# An antibody Fv on an oxidoreductase: reading the interface residue by residue

## The target and its site

The target is an oxidoreductase from Streptomycetaceae, and the chain used here may be only one domain of it. The binder is an antibody Fv, a heavy-chain and a light-chain variable domain, numbered sequentially along each chain. Every structure and ranking described here was computed, and no experiment stands behind any of them.

Target sequence: MDHVACRGGENFLKVWSHSGGRDSVDCYANRGRTNFGGWWVDRISTGNNDLIYYDENGDSVKIERWHDITFPNRPPKVSTIEIL

Starting design: VH: EVQLQESGPSLVKPSQTLSLTCSVTGDSISDYDWSWIRKFPGNKLEYMGYISYSGRADYHPSLKSRISITRDTSKNQHYLQLSSVTTEDTATYYCANDDLYYWGEGTLVTVSA VL: DIVLTQSPATLSVTPGDSVSLSCRASQSVGNNLHWYQQKSHESPRLLIKYASTRESGIPSRFSGSGSGTDFTLSINSVETEDFGMYFCQQDNSEPLTFGGGTKLEIK

Here is the predicted structure of the unmutated complex.
Amino acid sequence: MDHVACRGGENFLKVWSHSGGRDSVDCYANRGRTNFGGWWVDRISTGNNDLIYYDENGDSVKIERWHDITFPNRPPKVSTIEIL
Amino acid sequence: EVQLQESGPSLVKPSQTLSLTCSVTGDSISDYDWSWIRKFPGNKLEYMGYISYSGRADYHPSLKSRISITRDTSKNQHYLQLSSVTTEDTATYYCANDDLYYWGEGTLVTVSA
Amino acid sequence: DIVLTQSPATLSVTPGDSVSLSCRASQSVGNNLHWYQQKSHESPRLLIKYASTRESGIPSRFSGSGSGTDFTLSINSVETEDFGMYFCQQDNSEPLTFGGGTKLEIK
Repeated sequence: MDHVACRGGENFLKVWSHSGGRDSVDCYANRGRTNFGGWWVDRISTGNNDLIYYDENGDSVKIERWHDITFPNRPPKVSTIEIL
Repeated sequence: EVQLQESGPSLVKPSQTLSLTCSVTGDSISDYDWSWIRKFPGNKLEYMGYISYSGRADYHPSLKSRISITRDTSKNQHYLQLSSVTTEDTATYYCANDDLYYWGEGTLVTVSA
Repeated sequence: DIVLTQSPATLSVTPGDSVSLSCRASQSVGNNLHWYQQKSHESPRLLIKYASTRESGIPSRFSGSGSGTDFTLSINSVETEDFGMYFCQQDNSEPLTFGGGTKLEIK
């Protein structure tokens, strides 16, 4: 899994998140798994990637490619992300 | 393709406020974090601060008392204001996304009496 | 603030030469060190992210190495379009900072 610069038209996994009063937009490509650091996720766009994310309780959620999901009320606190 | 263009006055007098616009095309500004960077004479680059996808701004500590970064999502624009300028603020000003992958063309702002 | 010191300040080379540009951080930045090229009258261009990952579309003659405090950008067989300024940038700690740059110029 590669952490890449966010570019239009590339269909990356794109994650909007916040922690400690800071916001971030992060883009990822290619199969693999990486620590996400327990940031609160506001939005996920999977692009051409099937995602599993793991929250801090160890629960996992799968989001298939070509989905754009927002979490306006209860953002998950994500420890780990994986592109299948 | 995402494209960025800076606009604003090229000459500003000392003590005035420098105001610049970054116009974004090709994607929504709500999808990225956006930064302002300036390049001084002598090729020194300084990260000035950013405005996030949610509209939250954060600034370089040395500029914090006189900088403001804002946005207008309906116009797909974000803005830089730098108050109380001196000749030391003469630089080329760039807008960029916060990954520093997309950059505007840059605009030279001269601060001169 | 993390100070990034680039050396040399200027490299004069002939096309076809191979070169190495250095960036040293005043404290560890892990792999959060990125390389940019800026040609005359152009905006900066991202070359290498996270010390060693070449950005899509960047020629394979560019490579990055290092971690912690010592980083190197290598250009194998410099081409005429490679002349310009090269900057390192860290985002490990706020505020984000840039190196002073290395000018790559024709001999």

The site combines strands (Lys14 to His18, Arg22 to Asp26, Asp42 and Arg43) with loops (His3 to Gly8, and Gly21). Its charge is mixed: Arg7, Lys14, Arg22 and Arg43 are basic, while Asp23, Asp26 and Asp42 are acidic. Trp16 offers a broad aromatic surface, and Val4, Ala5 and Cys6 form a small, less polar patch.

In the starting model, heavy-chain CDR-H1 and CDR-H2 covered the strands, CDR-H3 lay over the loop from Ala5 to Gly8, and the light chain reached His3, Val4, Arg7 and Arg22. Each mutant below was compared with the parent sequence, meaning the best design up to that point.

## CDR-H3 and CDR-L3: the loop and Arg22

The first mutant carried heavy-chain Y102T, near the end of CDR-H3. It ranked far lower than the parent sequence in predicted binding and was not kept. Tyr102 had packed against target Arg7 and hydrogen-bonded to the backbone of Gly8. With threonine, the model could not settle on a reliable placement, so no new contacts can be read. Threonine is much smaller and has no ring, which probably left Arg7 poorly covered.

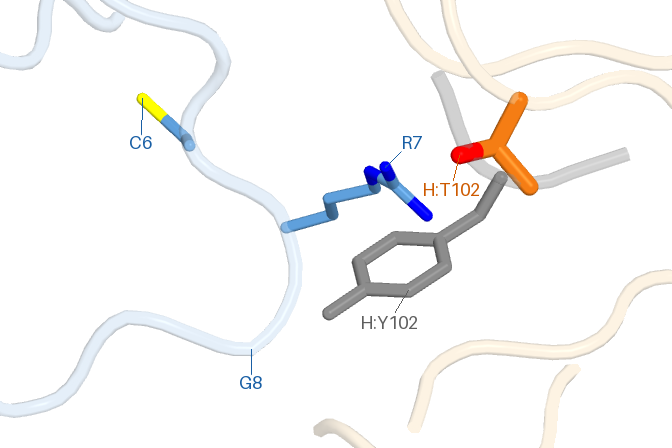
Heavy-chain Y102T, with the old side chain in gray, the new one in orange and target residues Cys6, Arg7 and Gly8 in blue. Here and below, any dashes link polar atoms that lie close in one sampled model; the text counts only contacts that most of the models share.

Next came heavy-chain Y101F, one position earlier in CDR-H3. This mutant was also a far poorer predicted binder, and the parent sequence stayed as it was. Tyr101 had packed on target Ala5 and Arg7, and the phenylalanine version gave no trustworthy pose. The swap removes only a hydroxyl, and the parent's contacts do not show why that should matter so much.

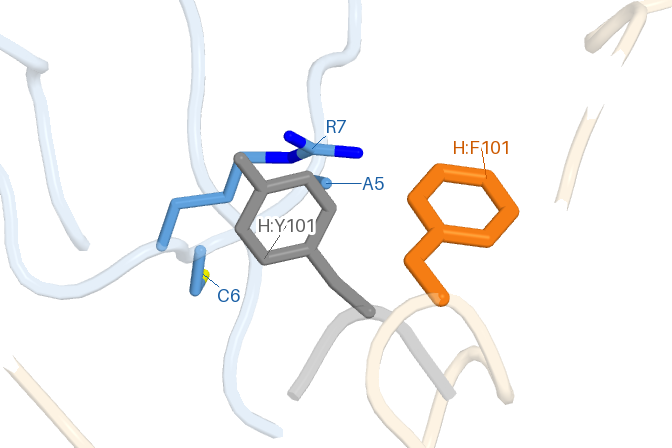
Heavy-chain Y101F, shown with target residues Ala5, Cys6 and Arg7.

Light-chain E94W put a large aromatic residue into CDR-L3. It ranked far worse in the predictions and was set aside. Glu94 had packed on target Arg22 and formed a salt bridge with it, whereas the tryptophan mutant had no dependable pose. The likeliest reason is charge: tryptophan cannot replace an acid paired with an arginine.

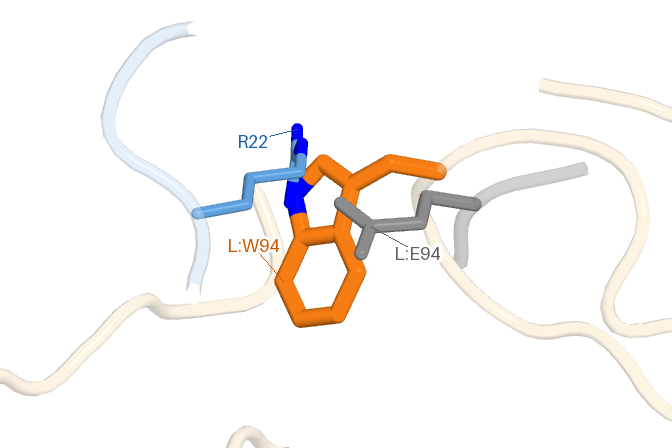
Light-chain E94W, shown with target residue Arg22.

## CDR-H1 and CDR-H2: the acidic strand

Heavy-chain D33N changed an acid in CDR-H1 to its neutral amide. The mutant ranked far better as a predicted binder and became the new parent sequence. Asp33 had hydrogen-bonded to the backbone of target Val25; Asn33 did so to the backbone of Asp23 instead. Elsewhere, heavy-chain Tyr53 lost its packing on Ser24, and light-chain Glu55 lost its salt bridge with Arg7, so the gain came despite some losses. Removing a negative charge beside Asp23 may well have eased repulsion.

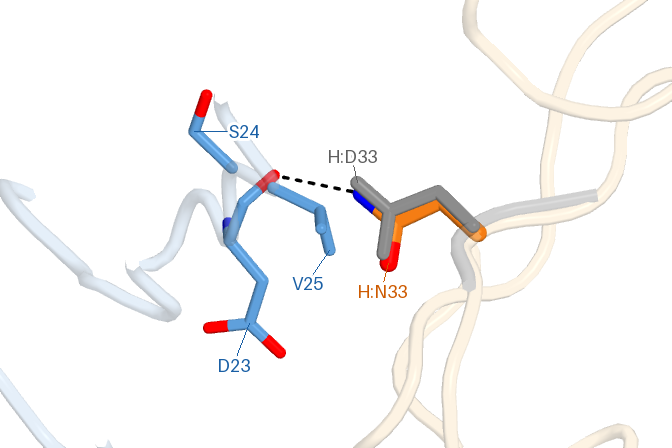
Heavy-chain D33N, shown with target residues Asp23, Ser24 and Val25.

The next mutant joined two swaps, heavy-chain S54R + light-chain S56K, in CDR-H2 and CDR-L2. The pair was a better predicted binder and was carried forward. Ser54 had hydrogen-bonded to target Asp23; Arg54 formed a salt bridge with it and packed on His18. On the light chain, Ser56 had hydrogen-bonded to Arg7, while Lys56 paired with target Glu10. Light-chain Glu55 regained its salt bridge with Arg7, and heavy-chain Asp98 gained one with Arg22, though Tyr101 lost a hydrogen bond to Arg7. Both new side chains put a positive charge near an acid, a plausible source of the gain, but the swaps were never separated.

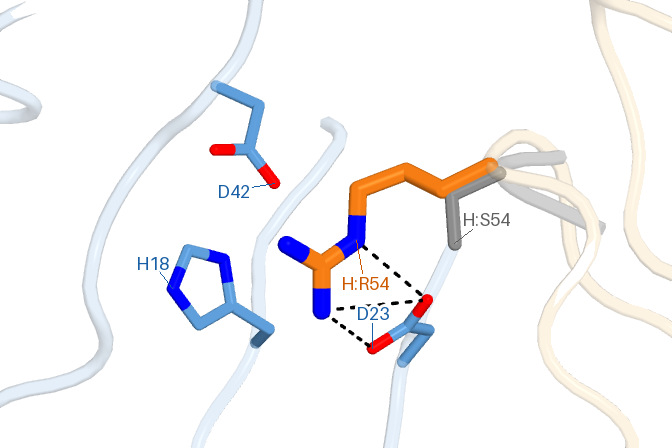
Heavy-chain S54R, shown with target residues His18, Asp23 and Asp42.

Heavy-chain Y53K replaced the central tyrosine of CDR-H2. It was expected to hurt binding badly, and the parent sequence was retained. Tyr53 had packed on target Trp16, Asp23, Val25 and Asp42, and had hydrogen-bonded to Asp42 and to the backbone of Ser17. The lysine mutant yielded no reliable pose. Lysine could in principle pair with the nearby acids, but it has no ring to lay against Trp16, which may be the greater loss.

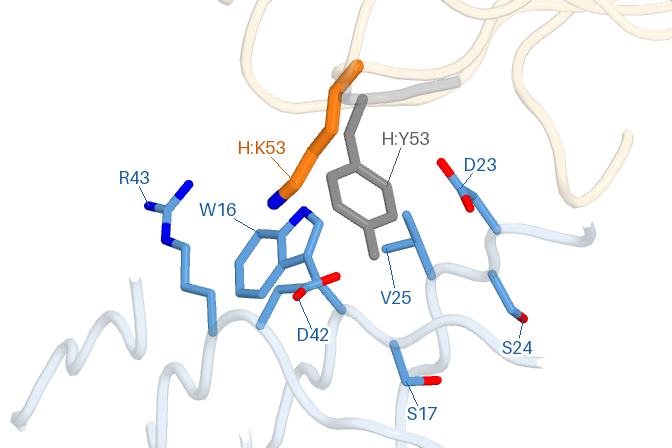
Heavy-chain Y53K, laid onto the earlier design's pose, with target residues Trp16, Ser17, Asp23, Ser24, Val25, Asp42 and Arg43.

Heavy-chain Y53H tried a smaller ring at the same place. This mutant ranked lower in predicted binding, and it was dropped. His53 still packed on target Trp16 and Asp23 and kept a hydrogen bond to Asp42, but it gave up Val25 and the backbone of Ser17. Heavy-chain Arg56 gained a salt bridge with Asp23, while Tyr50 lost its packing on Arg22 and Asp98 its salt bridge there. The smaller ring probably covers less of this surface than tyrosine does.

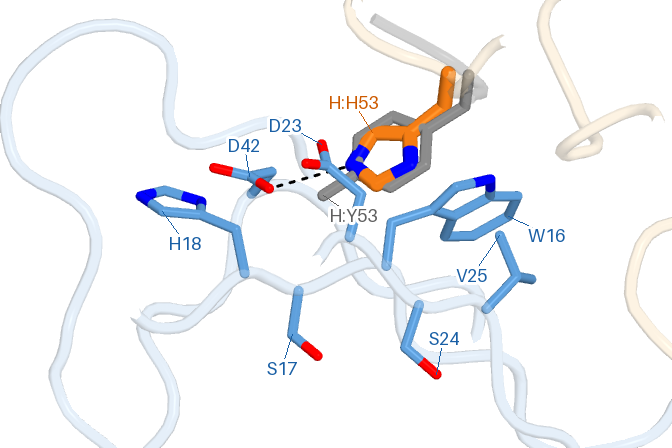
Heavy-chain Y53H, shown with target residues Trp16, Ser17, His18, Asp23, Ser24, Val25 and Asp42.

## Back to the loop, and the edges of the site

Heavy-chain Y101M returned to CDR-H3 with a flexible, nonpolar side chain. It was a poorer predicted binder and did not replace the parent sequence. Met101 kept its packing on target Arg7 but lost Ala5. Heavy-chain Tyr102 also let go of Arg7, and Tyr50 and Asp98 lost their contacts with Arg22. Without an aromatic ring, position 101 seems to cover the loop less well.

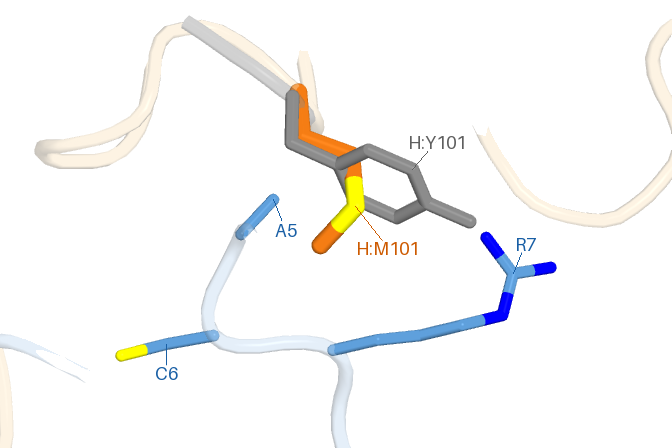
Heavy-chain Y101M, shown with target residues Ala5, Cys6 and Arg7.

Another double mutant, heavy-chain Y53M + N97D, paired a CDR-H2 swap with one in CDR-H3. It ranked far worse in the predictions, and neither swap was kept. Tyr53 had its wide set of contacts around target Trp16 and Asp42, while Asn97 had only grazed Cys6. No confident placement emerged for the mutant. Loss of the ring at position 53 is a reasonable suspect, but the two swaps cannot be told apart.

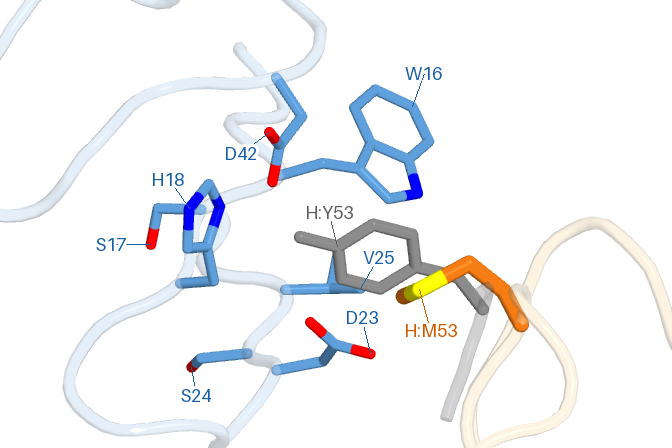
Heavy-chain Y53M, shown with target residues Trp16, Ser17, His18, Asp23, Ser24, Val25 and Asp42.

Heavy-chain R56D reversed a charge at the far end of CDR-H2. The mutant ranked worse as a predicted binder, so arginine stayed. Arg56 had hydrogen-bonded to the backbone of target Gly21; Asp56 lost that bond and sat close to Asp23. Contacts of heavy-chain Tyr50 and Asp98 with Arg22 disappeared too. Two acids near each other should repel, which fits the result.

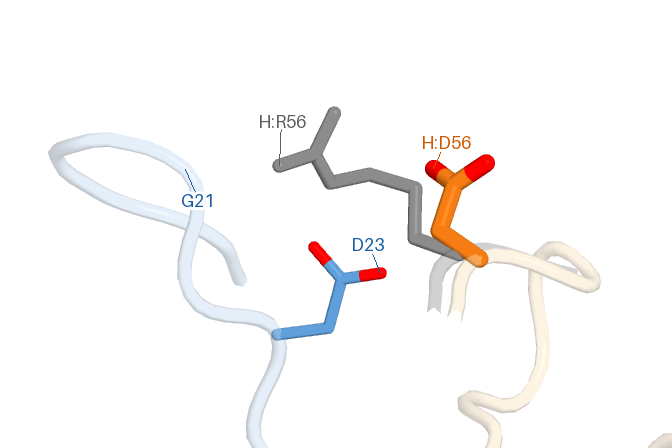
Heavy-chain R56D, shown with target residues Gly21 and Asp23.

Light-chain E55L swapped an acid in CDR-L2 for a greasy side chain. It was expected to hurt binding, and the parent sequence was left unchanged. Glu55 had formed a salt bridge with target Arg7, but Leu55 made only slight contact with Ala5. Heavy-chain Asp98 lost its salt bridge with Arg22 as well. Leucine cannot answer the charge on Arg7, a likely part of the cost.

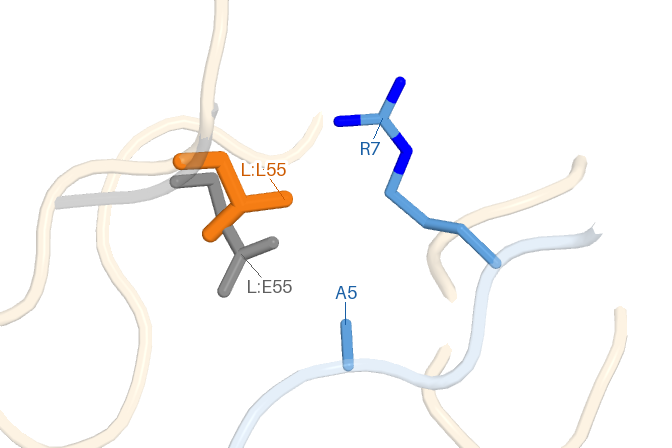
Light-chain E55L, shown with target residues Ala5 and Arg7.

Heavy-chain D31Y + Y53F altered CDR-H1 and CDR-H2 together. This mutant ranked far lower in predicted binding and went no further. Asp31 had made a salt bridge with target Arg43 and backbone hydrogen bonds to Lys14 and Trp16. Tyr31 kept only the Trp16 bond and packed on Arg43. Phe53 retained the packing of Tyr53 but lost its hydrogen bonds to Asp42 and the Ser17 backbone, and Tyr50 and Asp98 lost contact with Arg22. Loss of the acid facing Arg43 may have contributed, though this mutant alone cannot apportion the blame.

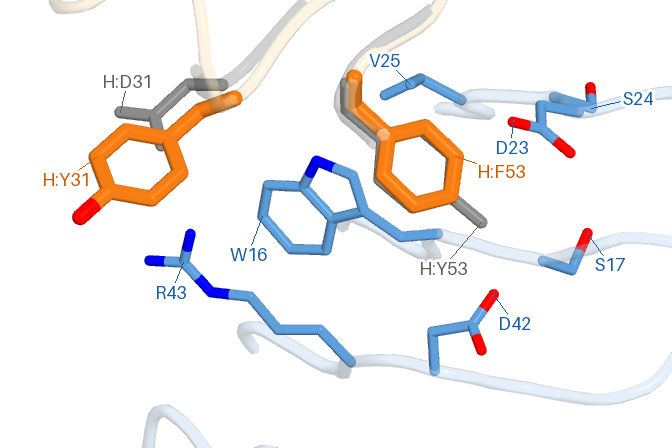
Heavy-chain D31Y and Y53F, shown with target residues Trp16, Ser17, Asp23, Ser24, Val25, Asp42 and Arg43.

Heavy-chain Y101Q tested a polar side chain without a ring. It was a far poorer predicted binder, and tyrosine remained. Gln101 packed on target Arg7 and hydrogen-bonded to it, but lost Ala5. Heavy-chain Tyr32 gained contacts with Cys6 and Lys14, while Asp31, Tyr50 and Asp98 each lost one. A hydrogen bond to Arg7 evidently did not make up for the missing aromatic surface in this model.

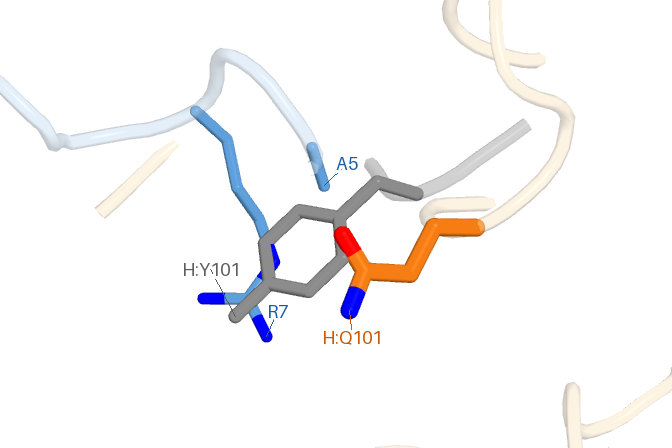
Heavy-chain Y101Q, shown with target residues Ala5 and Arg7.

Heavy-chain D99H exchanged an acid in CDR-H3 for an imidazole ring. The mutant ranked higher as a predicted binder and became the parent sequence. Asp99 had packed on target Ala5 and hydrogen-bonded to the backbone of Cys6. His99 packed on His3 and hydrogen-bonded to Asp26 and the backbone of Val25. Heavy-chain Asp27, Asp31 and Tyr32 picked up contacts, although Asp98 lost its salt bridge with Arg22. Histidine probably suits the surroundings of Asp26 better than another acid would.

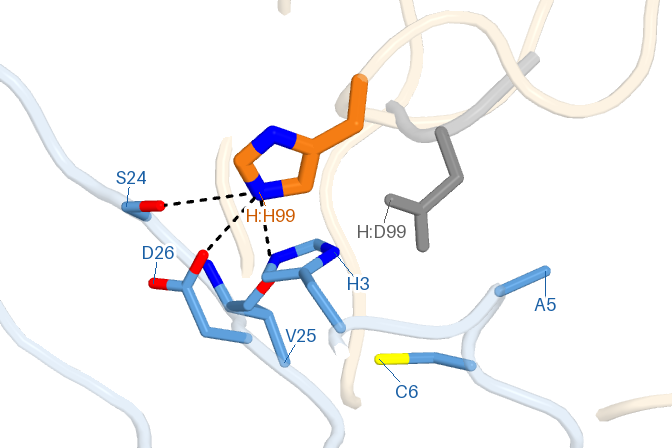
Heavy-chain D99H, shown with target residues His3, Ala5, Cys6, Ser24, Val25 and Asp26.

Heavy-chain Y53F was then tried alone. It ranked about level with the parent sequence in predicted binding, so tyrosine was kept. Phe53 still packed on target Trp16, Asp23 and Val25 but lost the hydrogen bonds to Asp42 and the Ser17 backbone. Heavy-chain Arg54 gained a salt bridge with Asp42, which may have offset that loss. The result hints that D31Y did most of the damage in the earlier pair, although the parent sequence had changed in between.

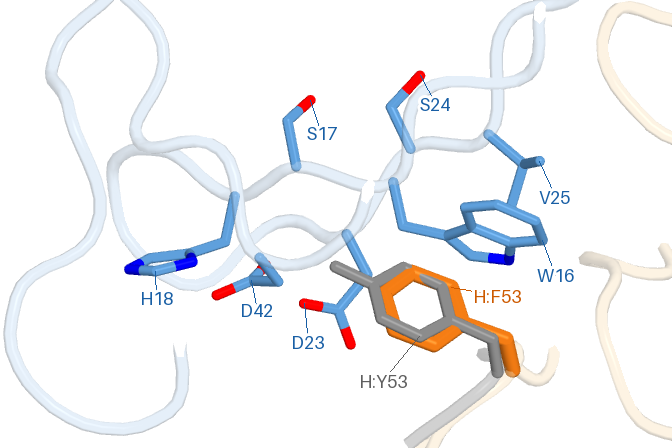
Heavy-chain Y53F, shown with target residues Trp16, Ser17, His18, Asp23, Ser24, Val25 and Asp42.

## The complete interface

The best design overall carried heavy-chain D33N + S54R + D99H and light-chain S56K, and ranked far better than the starting design in predicted binding.

Final design: VH: EVQLQESGPSLVKPSQTLSLTCSVTGDSISDYNWSWIRKFPGNKLEYMGYISYRGRADYHPSLKSRISITRDTSKNQHYLQLSSVTTEDTATYYCANDHLYYWGEGTLVTVSA VL: DIVLTQSPATLSVTPGDSVSLSCRASQSVGNNLHWYQQKSHESPRLLIKYASTREKGIPSRFSGSGSGTDFTLSINSVETEDFGMYFCQQDNSEPLTFGGGTKLEIK

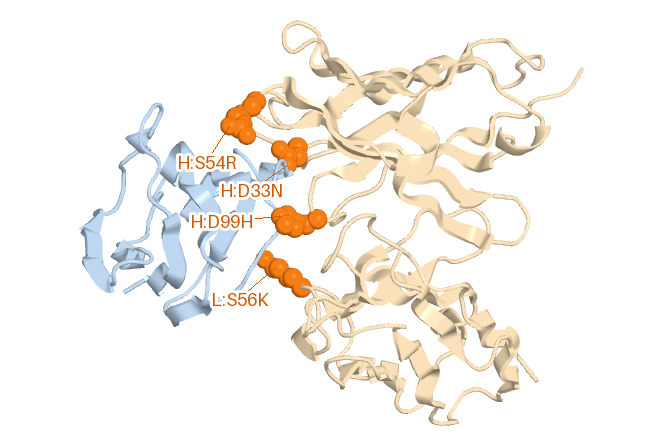
The whole final complex, with the target in pale blue, the binder in pale orange and the side chains that differ from the start as orange spheres.

## What this target wants from a binder

The predictions favor a heavy chain that matches the acidic strand with neutral or basic side chains. Around Asp23, that meant asparagine at position 33 and arginine at 56; arginine at 54 also fits, though it arrived together with light-chain S56K. An acid at 56 is best avoided.

Position 53 favors an aromatic ring over Trp16. Tyrosine and phenylalanine ranked about equally in the last comparison, histidine ranked lower, and lysine far lower. Methionine also fared badly, but only alongside a second swap.

Over the loop, position 101 favors tyrosine: phenylalanine, methionine and glutamine all ranked lower, and the contacts do not fully explain why phenylalanine did. Tyrosine also looks preferable to threonine at 102, and histidine to aspartate at 99, near Asp26.

The basic residues call for acids. Light-chain Glu94 near Arg22 and Glu55 near Arg7 each ranked better than the one nonpolar replacement tried. Heavy-chain Asp31 opposite Arg43 seems worth keeping, with the doubt that its only replacement came in a pair. The salt bridge between heavy-chain Asp98 and Arg22 looks less essential, since it was lost in the better-ranked D99H mutant.